Redesigning an antibody Fv against an archaeal YhbY family RNA-binding protein, one replacement at a time

Target, YhbY family RNA-binding protein (Archaea): MPKKPAPAPLSHHQLEPALRIGKAGITEETIKKLTHILKKNKTVKVKFLASAIQDNKKQLAEQLADSTNTKIVHRVGFVVVLARKS
Starting antibody Fv, heavy and light chains, each numbered sequentially: VH: EVQLQQSGADLVKPGASVKLSCTASGFGKRIPNMHWVKQRPEQGLEWIGRIDLSDGETKYDPKFQGKATITTDTSSNTAYLQLSSLTSEDTAVYYCASSLNEYLFRLDYWGQGTSVTVSS VL: DIQMTQSPASLSASVGETVTITCRASGNIGFMLAWYQQKQGKSPQLLVYSGFKLADGVPSRFSGSGSGTQYSLKINSLQPEDFGSYYCQHGFGEPLTFGGGTKLEIK

Structure prediction before any mutation:
């Protein structure tokens, strides 16, 4: 009955981050790329490289969500999954 | 319908203390932080500090440490600002403001301001 | 601590003109910048957040731009109700600091 996305192969294909944020931090290009991806996908996985953050990864993640009008649906280590609010 | 309601104006003498209040209403969820901001007559805005309404944790701008004490009454969604050893430099309007995000400090809502006048 | 340098301190302009106010942060604040409008005798109101996003109900003639350390607020087609004071504020860590403000007067 339920349609489990089958062996949800798309989930497995989406294990890698769609975008990585490095030493330059959140940039205008970062926001443009994420906004573009989110036009086609309800969620996007983003990884912060260690060079981008140290003690402020939660603040950076929240700012990224704020800048893209998304919500954080998962946050573990340096990885954040953002989802469209509507 | 989100509102921050502040206590009324105060006229006080140098050396005294004053305690201002700010009560939050109309929030559908708990606000994480309440901030206090000072504005002297014809001057700009200065951040005093903030308090986390859930656990009472405070942060202050260093130049207000010793002058300002921020406290909370979690049962009534009220934050307080106490100013001690008042001088003419403390004459100002004091605003409370809330940030709705635990880690982002944009000030989404502001109270109406409380005027404090320190005169001899 | 991050310091905000706002310019100009005062500005006179006519209705219909376009004006720009700038803020420079002493370090990269990563879009953690807000703009507030304060009309005479009133509380400040959030105008722009995240450097470029308009708060709810703010007219589209307002726009924010910038990144890193340099940010601007632009008001197109200035209206009589736009006069007042404008402040930027960084939210990158604590303490928070405001720019020195810009008093916008109508010629």
């Amino acid at each position: 009955m339920p349609k489990k996305p089958a062996p949800a192969p798309l989930s497995h294909h989406q294990l890698e981050p769609a975008l990585r944020i490095g030493k330059a931090g959140i940039t205008e290009e970062t926001i443009k790329k994420l906004t573009h991806i989110l036009k086609k996908n309800k969620t996007v996985k983003v990884k912060f490289l260690a060079s981008a953050i140290q003690d402020n990864k939660k603040q950076l993640a929240e700012q990224l969500a704020d800048s893209t009008n998304t919500k954080i649906v998962h946050r573990v280590g340096f990885v954040v999954v953002l989802a469209r609010k509507s | 319908e989100v509102q921050l309601q502040q206590s009324g104006a105060d006229l006080v003498k140098p050396g005294a203390s004053v305690k201002l209040s700010c009560t939050a209403s109309g929030f559908g969820k708990r606000i994480p932080n309440m901030h206090w901001v000072k504005q002297r007559p014809e001057q700009g805005l200065e951040w005093i500090g903030r308090i986390d309404l859930s656990d009472g944790e405070t942060k202050y701008d260093p130049k207000f440490q010793g002058k300002a004490t921020i406290t909370t009454d979690t049962s009534s969604n009220t934050a307080y600002l106490q100013l001690s050893s008042l001088t003419s430099e403390d004459t100002a309007v004091y605003y409370c403001a809330s940030s709705l995000n635990e880690y982002l400090f944009r000030l989404d809502y502001w109270g109406q301001g409380t005027s404090v006048t320190v005169s001899s | 601590d991050i310091q905000m340098t706002q310019s100009p301190a005062s500005l006179s302009a006519s209705v219909g003109e376009t004006v720009t106010i700038t803020c420079r942060a002493s370090g990269n604040i990563g879009f953690m910048l807000a703009w507030y409008q304060q009309k005479q005798g009133k509380s400040p109101q959030l105008l722009v957040y995240s450097g470029f996003k308009l708060a709810d109900g703010v007219p589209s003639r307002f726009s924010g731009s910038g990144s890193g350390t340099q940010y601007s607020l632009k008001i197109n087609s200035l209206q009589p109700e736009d006069f007042g004071s404008y402040y930027c504020q960084h939210g990158f860590g604590e303490p928070l600091t405001f720019g020195g403000g810009t008093k916008l007067e109508i010629k």

Every structure and every binding outcome below was computed, the latter from a model's own judgement of the interface; nothing was measured.

1. Upon heavy-chain N101R, the complex with the target was predicted to form about as readily as with the starting design, which stayed the best design so far. N101, in CDR-H3, had hydrogen-bonded to target E62 and lain against it. R101 only came near target K58, and heavy-chain Y103 and L104 also let go of E62. Elsewhere, heavy-chain F105 settled on target Q59 and light-chain K53 hydrogen-bonded to the backbone of target D66. Those gains may have offset the losses.

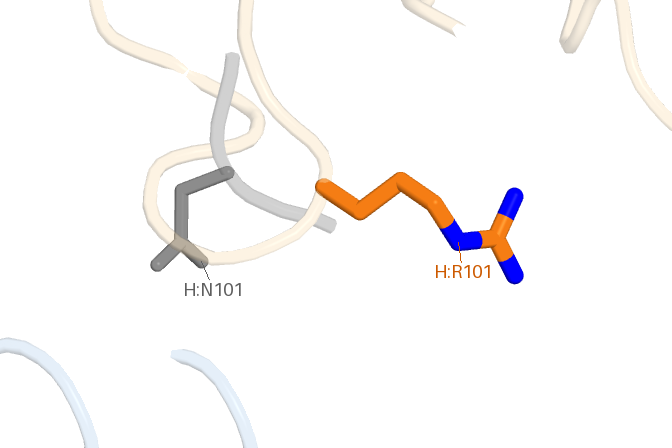
Heavy-chain N101R, with the old side chain in gray and the new one in orange; target residues would be blue, but none is close enough to be drawn. Only one of the repeated predictions is pictured each time, with dashes for its possible hydrogen bonds; a bond that most other predictions lack is treated as absent in the text.

2. Light-chain M32D seemed to diminish predicted affinity, and by a large margin, so the candidate was dropped. M32, in CDR-L1, had rested on target Q59, L60 and Q63. With D32 the model gave no reliable placement, so no new contacts can be read. A likely reason is that a small, charged side chain is a poor substitute for a long nonpolar one beside L60.

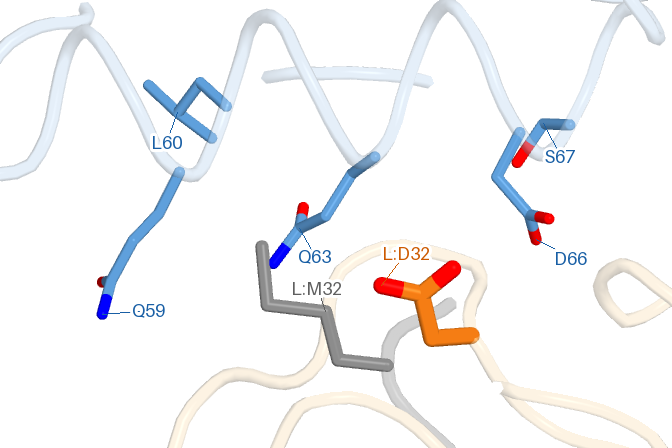
Light-chain M32D, with target Q59, L60, Q63, D66 and S67.

3. With light-chain S50T in the binder, predicted affinity for the target fell heavily, and the best design so far was unchanged. S50, in CDR-L2, had hydrogen-bonded to target Q63 and D66. Threonine keeps the hydroxyl and adds a methyl group, yet the model could not place this candidate with confidence. Perhaps there is little room for the extra bulk.

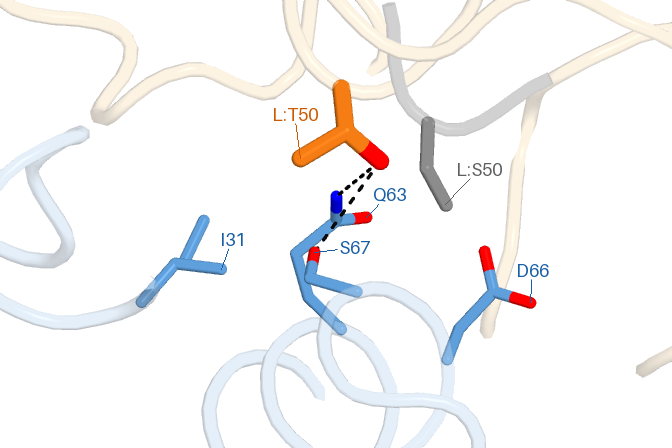
Light-chain S50T, with target I31, Q63, D66 and S67.

4. Scored: heavy-chain N101Q + F105K. Verdict: a large predicted loss, not carried forward. Both residues are in CDR-H3. N101 had held target E62 by a hydrogen bond and close packing, while F105 lay only at the edge of target Q59. Q101 is longer than asparagine but has the same amide, and K105 swaps an aromatic ring for a positive charge. No trustworthy pose came back, and the pair cannot be separated.

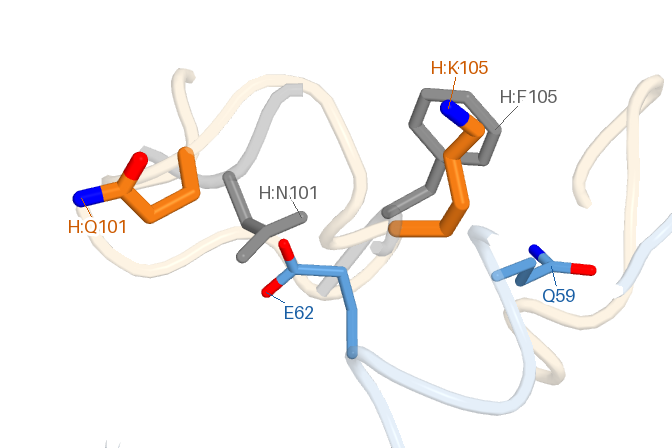
Heavy-chain N101Q + F105K laid onto the earlier design's pose, with target Q59 and E62.

5. Under heavy-chain E102R + light-chain K53R, predicted affinity for the target went up, and this candidate became the best design so far. In CDR-H3, residue 102 had no steady target contact before or after. In CDR-L2, K53 had packed on target S67; R53 kept that contact, reached target N69, and used its side chain to hydrogen-bond to the backbone of S67. The visible gains are at R53, though the two replacements were never tested apart.

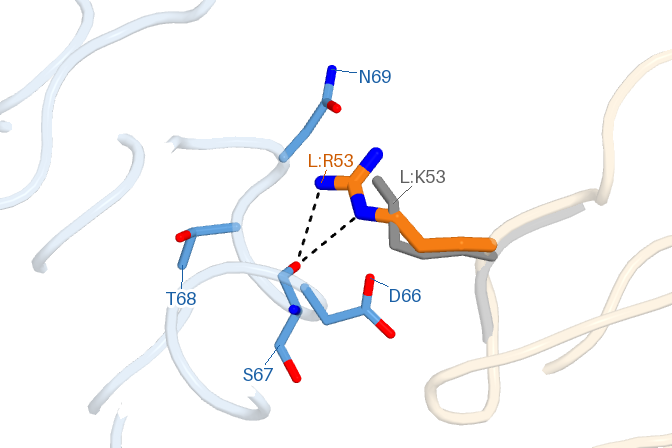
Light-chain K53R, with target D66, S67, T68 and N69.

6. Upon light-chain F31L, the complex was predicted to form about as readily as before, so F31 was kept. In CDR-L1, F31 had covered target I26, T27, E28 and I31; the smaller L31 still covered I26 and T27. Light-chain S50 exchanged its hydrogen bond with target D66 for one with target S67, and light-chain R53 moved off target N69. A nonpolar side chain remained in place, which may be why little changed.

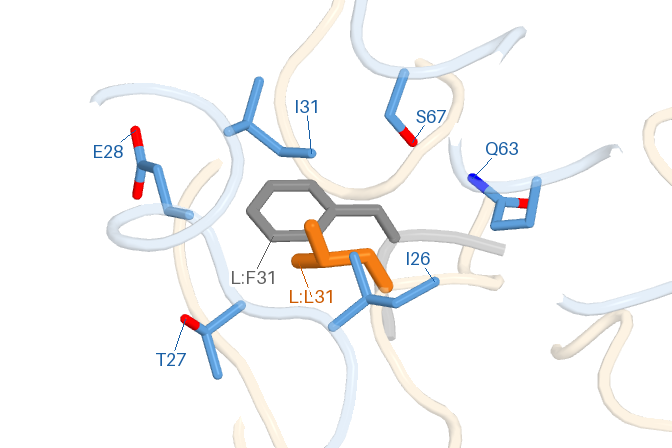
Light-chain F31L, with target I26, T27, E28, I31, Q63 and S67.

7. Heavy-chain R106Q seemed to diminish predicted affinity greatly, and the candidate was rejected. R106, in CDR-H3, had formed a salt bridge with target D66. Glutamine is polar but uncharged, so it cannot replace that ionic contact, which probably accounts for much of the drop. The model offered no dependable pose for the altered complex.

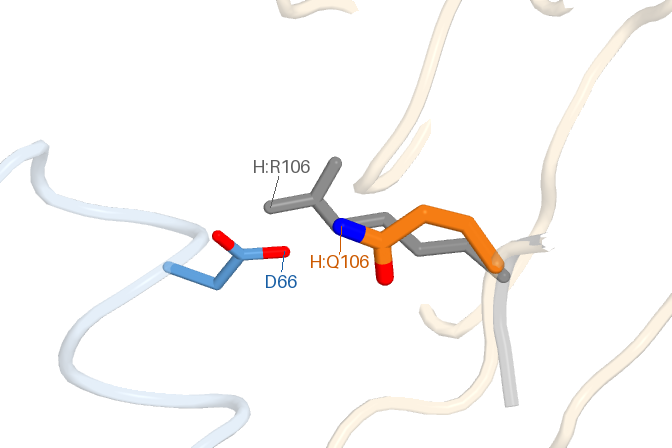
Heavy-chain R106Q laid onto the earlier design's pose, with target D66.

8. With heavy-chain Y103S + light-chain N28G in the binder, predicted affinity for the target fell steeply, and the best design so far stood. Y103, in CDR-H3, had packed on target K58 and E62; N28, in CDR-L1, had only skirted target A24. Serine lacks the aromatic ring that covered K58 and E62, a plausible source of the loss. Still, the pair was tested only together, and no reliable pose was returned.

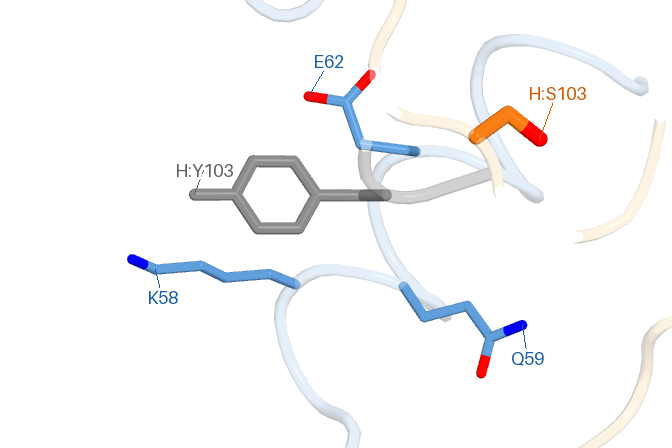
Heavy-chain Y103S laid onto the earlier design's pose, with target K58, Q59 and E62.

9. Scored: light-chain S50D. Verdict: a large predicted loss, with serine retained. This was the CDR-L2 position that hydrogen-bonded to target Q63 and D66. Aspartate is larger than serine and brings a negative charge close to the negative charge of D66, so repulsion may have added to a problem of space. The model again could not settle on a pose.

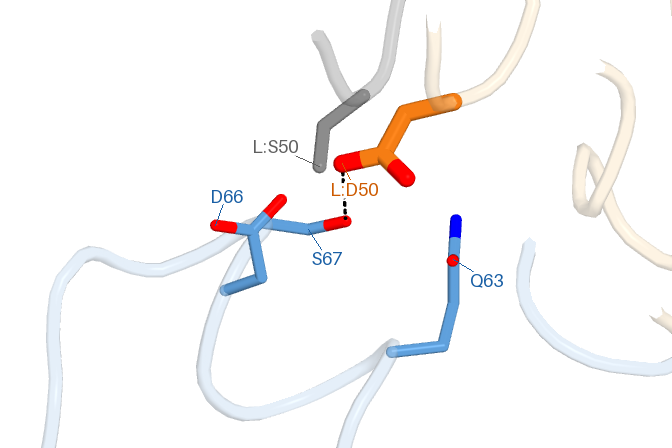
Light-chain S50D, with target Q63, D66 and S67.

10. Under light-chain F92Y, predicted affinity for the target went up, and the candidate became the best design so far. F92, in CDR-L3, had lain at the margin of target Q59. Y92 kept the aromatic ring, added a hydroxyl, and came near target N56 as well as Q59, though both contacts were slight. A more polar ring may suit these two amide side chains, but contacts this light explain the gain only in part.

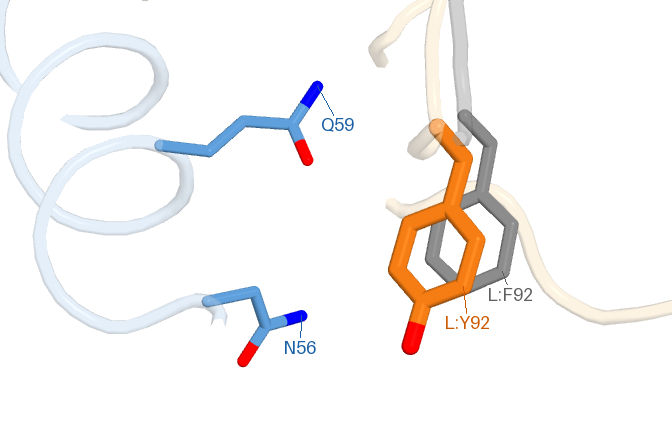
Light-chain F92Y, with target N56 and Q59.

11. Upon heavy-chain F105M + light-chain G91I, the complex was predicted to form less readily, and neither replacement was kept. M105, in CDR-H3, touched target Q59 as lightly as F105 had. In CDR-L3, G91 had used its backbone to hydrogen-bond to Q59; I91 lost that bond and only grazed Q59 and Q63. Heavy-chain N101 also lost its bond to target E62, and light-chain M32 came off Q59. Bulk at position 91 may be to blame, but the pairing leaves that open.

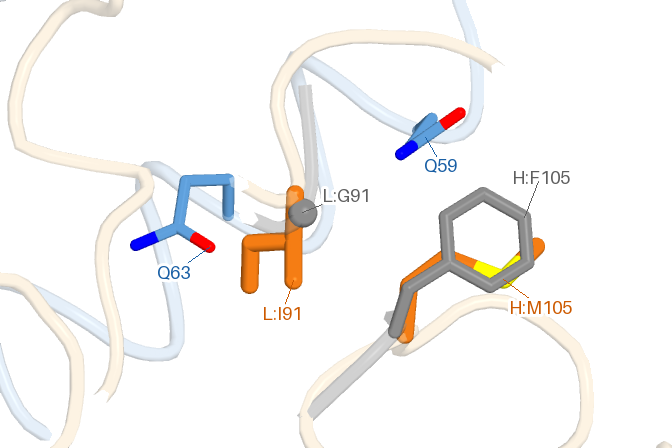
Heavy-chain F105M + light-chain G91I, with target Q59 and Q63.

12. Light-chain Y92K seemed to diminish predicted affinity, so Y92 stayed. In CDR-L3, K92 lost the neighborhood of target N56 and made only light contact with Q59 and Q63. Around it, light-chain M32 left Q59, and S50 and the backbone of F31 both gave up hydrogen bonds to Q63. Light-chain R53 gained target T68. Lysine has no aromatic ring, and this spot appears to prefer one.

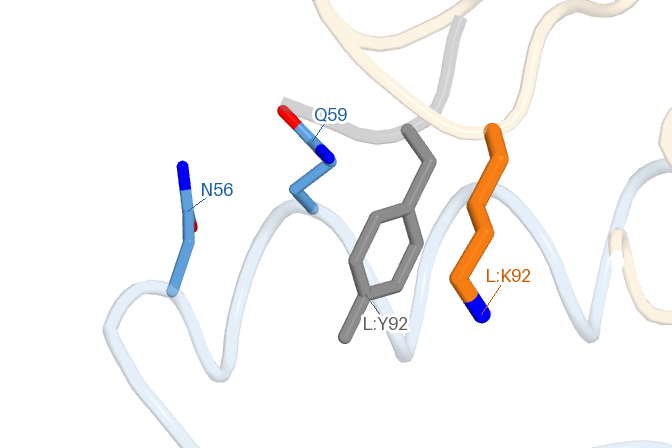
Light-chain Y92K, with target N56 and Q59.

13. With heavy-chain N101R in the binder, now tried in the improved background, predicted affinity for the target fell, and N101 was kept. R101 again lost the hydrogen bond to target E62, skimming K58 and Q59 instead. Heavy-chain R102 took up E62 with a salt bridge, but Y103 left K58, and L104 left E62 and Q63. The new ionic contact apparently did not make up for the lost packing.

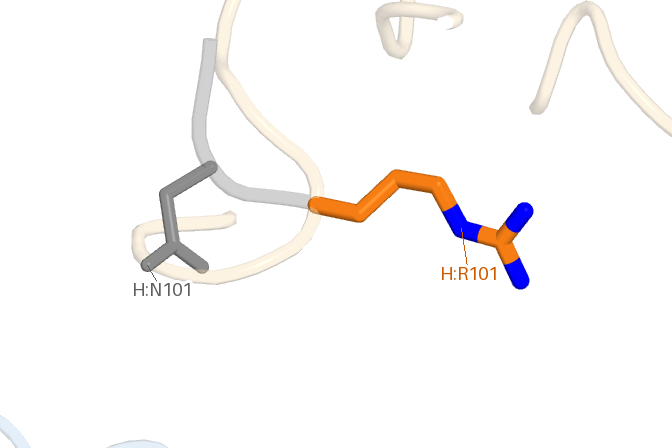
Heavy-chain N101R, old binder laid onto the new pose, with no target residue close enough to be drawn.

14. Scored: heavy-chain L104T + light-chain F31W. Verdict: a large predicted loss, not carried forward. In CDR-H3, T104 held on to target Q63 and D66 but not E62. In CDR-L1, W31 kept T27 and E28 but lost I26, I31 and a backbone hydrogen bond to Q63. Light-chain S50 also swapped its bonds to Q63 and D66 for one to target S67. Threonine is smaller and more polar than leucine, and tryptophan bulkier than phenylalanine; either could have contributed.

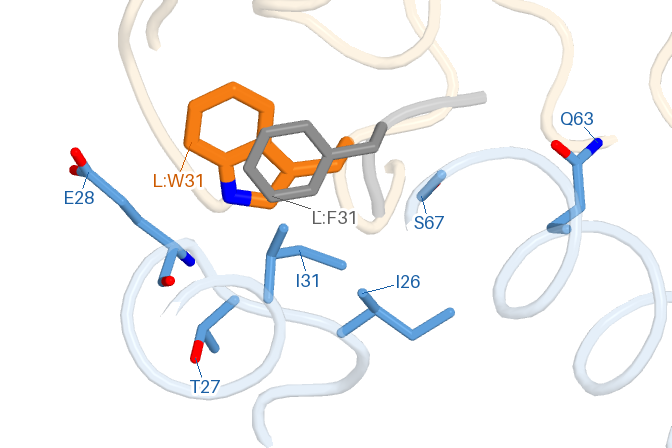
Light-chain F31W, with target I26, T27, E28, I31, Q63 and S67.

15. Under light-chain M32F, predicted affinity for the target went down, and methionine stayed. F32, in CDR-L1, packed on the same target residues as M32 had: Q59, L60 and Q63. The listed contacts therefore do not explain the drop. A rigid ring may simply fit less well than a flexible chain.

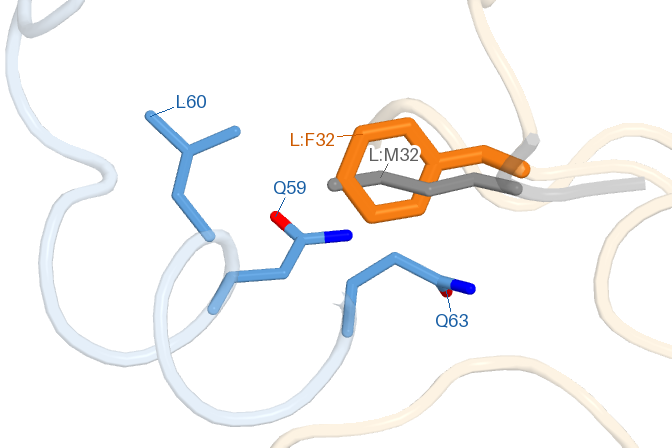
Light-chain M32F, with target Q59, L60 and Q63.

16. Upon light-chain M32N, the complex was predicted to form less readily, and the best design so far was again unchanged. N32 hydrogen-bonded to target Q63 and packed on it, but lost Q59 and L60. Light-chain S50 and the backbone of F31 dropped their bonds to Q63, and R53 came off target S67. One new polar contact seems a poor trade for the lost nonpolar cover.

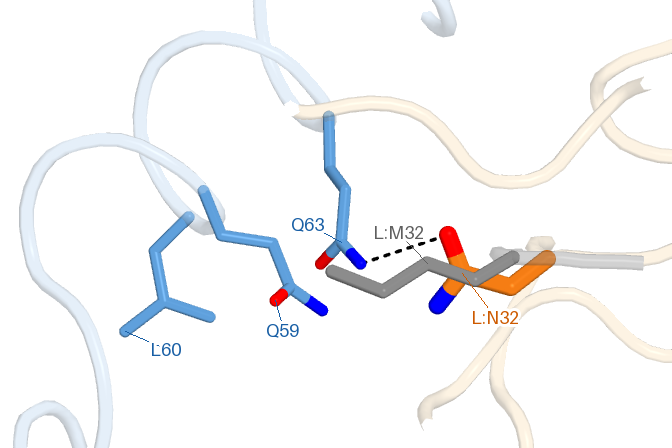
Light-chain M32N, with target Q59, L60 and Q63.

17. Heavy-chain N101Y seemed to diminish predicted affinity, and N101 was retained. The larger Y101, in CDR-H3, came near target E62, D66 and K85 without settling firmly on any of them, and the hydrogen bond to E62 was gone. A big aromatic side chain probably does not fit where the compact asparagine did.

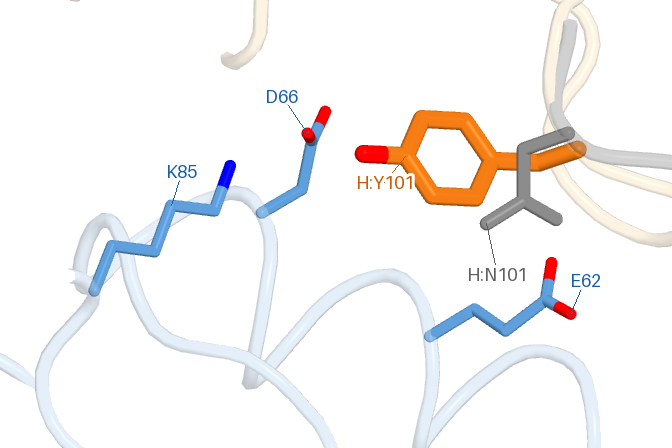
Heavy-chain N101Y, with target E62, D66 and K85.

18. With light-chain G30Q in the binder, predicted affinity for the target rose, and the candidate became the best design so far. G30, in CDR-L1, had only brushed target I26 and Q63. Q30 packed on target G25, and its side chain hydrogen-bonded to the backbone of I26, while F31 lost its backbone bond to Q63. Glycine has no side chain to offer, so the gain plausibly comes from these new loop contacts.

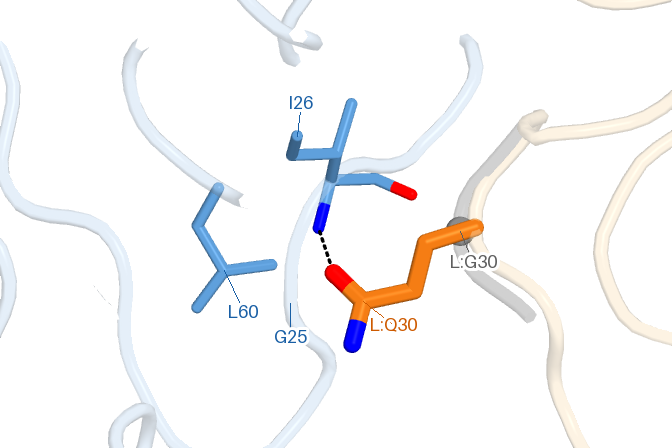
Light-chain G30Q, with target G25, I26 and L60.

The last candidate is the overall best, predicted to bind far better than the starting design. It carries heavy-chain E102R and light-chain G30Q, K53R and F92Y: VH: EVQLQQSGADLVKPGASVKLSCTASGFGKRIPNMHWVKQRPEQGLEWIGRIDLSDGETKYDPKFQGKATITTDTSSNTAYLQLSSLTSEDTAVYYCASSLNRYLFRLDYWGQGTSVTVSS VL: DIQMTQSPASLSASVGETVTITCRASGNIQFMLAWYQQKQGKSPQLLVYSGFRLADGVPSRFSGSGSGTQYSLKINSLQPEDFGSYYCQHGYGEPLTFGGGTKLEIK

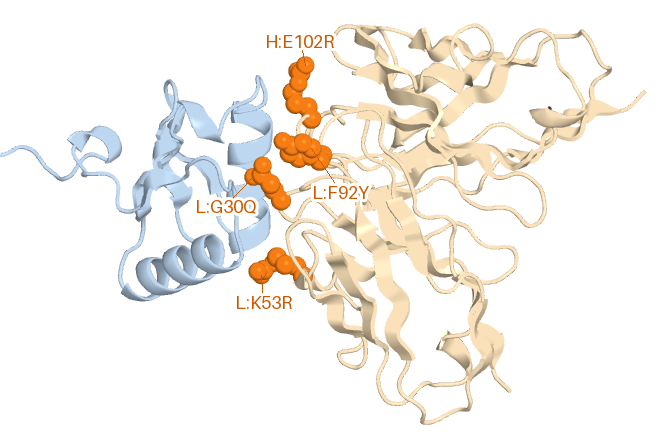
The whole final complex, with the target in pale blue, the binder in pale orange, and the side chains that differ from the start as orange spheres.

What this target wants from a binder, as far as the predictions go, starts with the helix running from K58 to T68. In the heavy chain, they favor a compact asparagine at 101 facing E62, and an arginine at 106 to pair with D66. Arginine, tyrosine and glutamine at 101 never improved matters, though glutamine came with a second change. Y103 and L104 look worth keeping for their packing, but each was replaced only alongside something else.

In the light chain, the predictions favor methionine at 32, since aspartate, asparagine and phenylalanine all did worse, and serine at 50, where even threonine was too much. Position 31 wants a nonpolar side chain: leucine served about as well as phenylalanine, while tryptophan failed in a pair. Position 92 wants an aromatic ring, with tyrosine ahead of phenylalanine and lysine behind tyrosine. Glycine at 91 is best left alone, with the caution that it too was tested only in a pair.

The gains came at the edges: glutamine at light-chain 30 reaching the G25 and I26 loop, and probably arginine at light-chain 53 reaching S67 and N69. Avoid negative charge near D66, loss of the arginine that pairs with it, and added bulk in spots that a small residue already fills.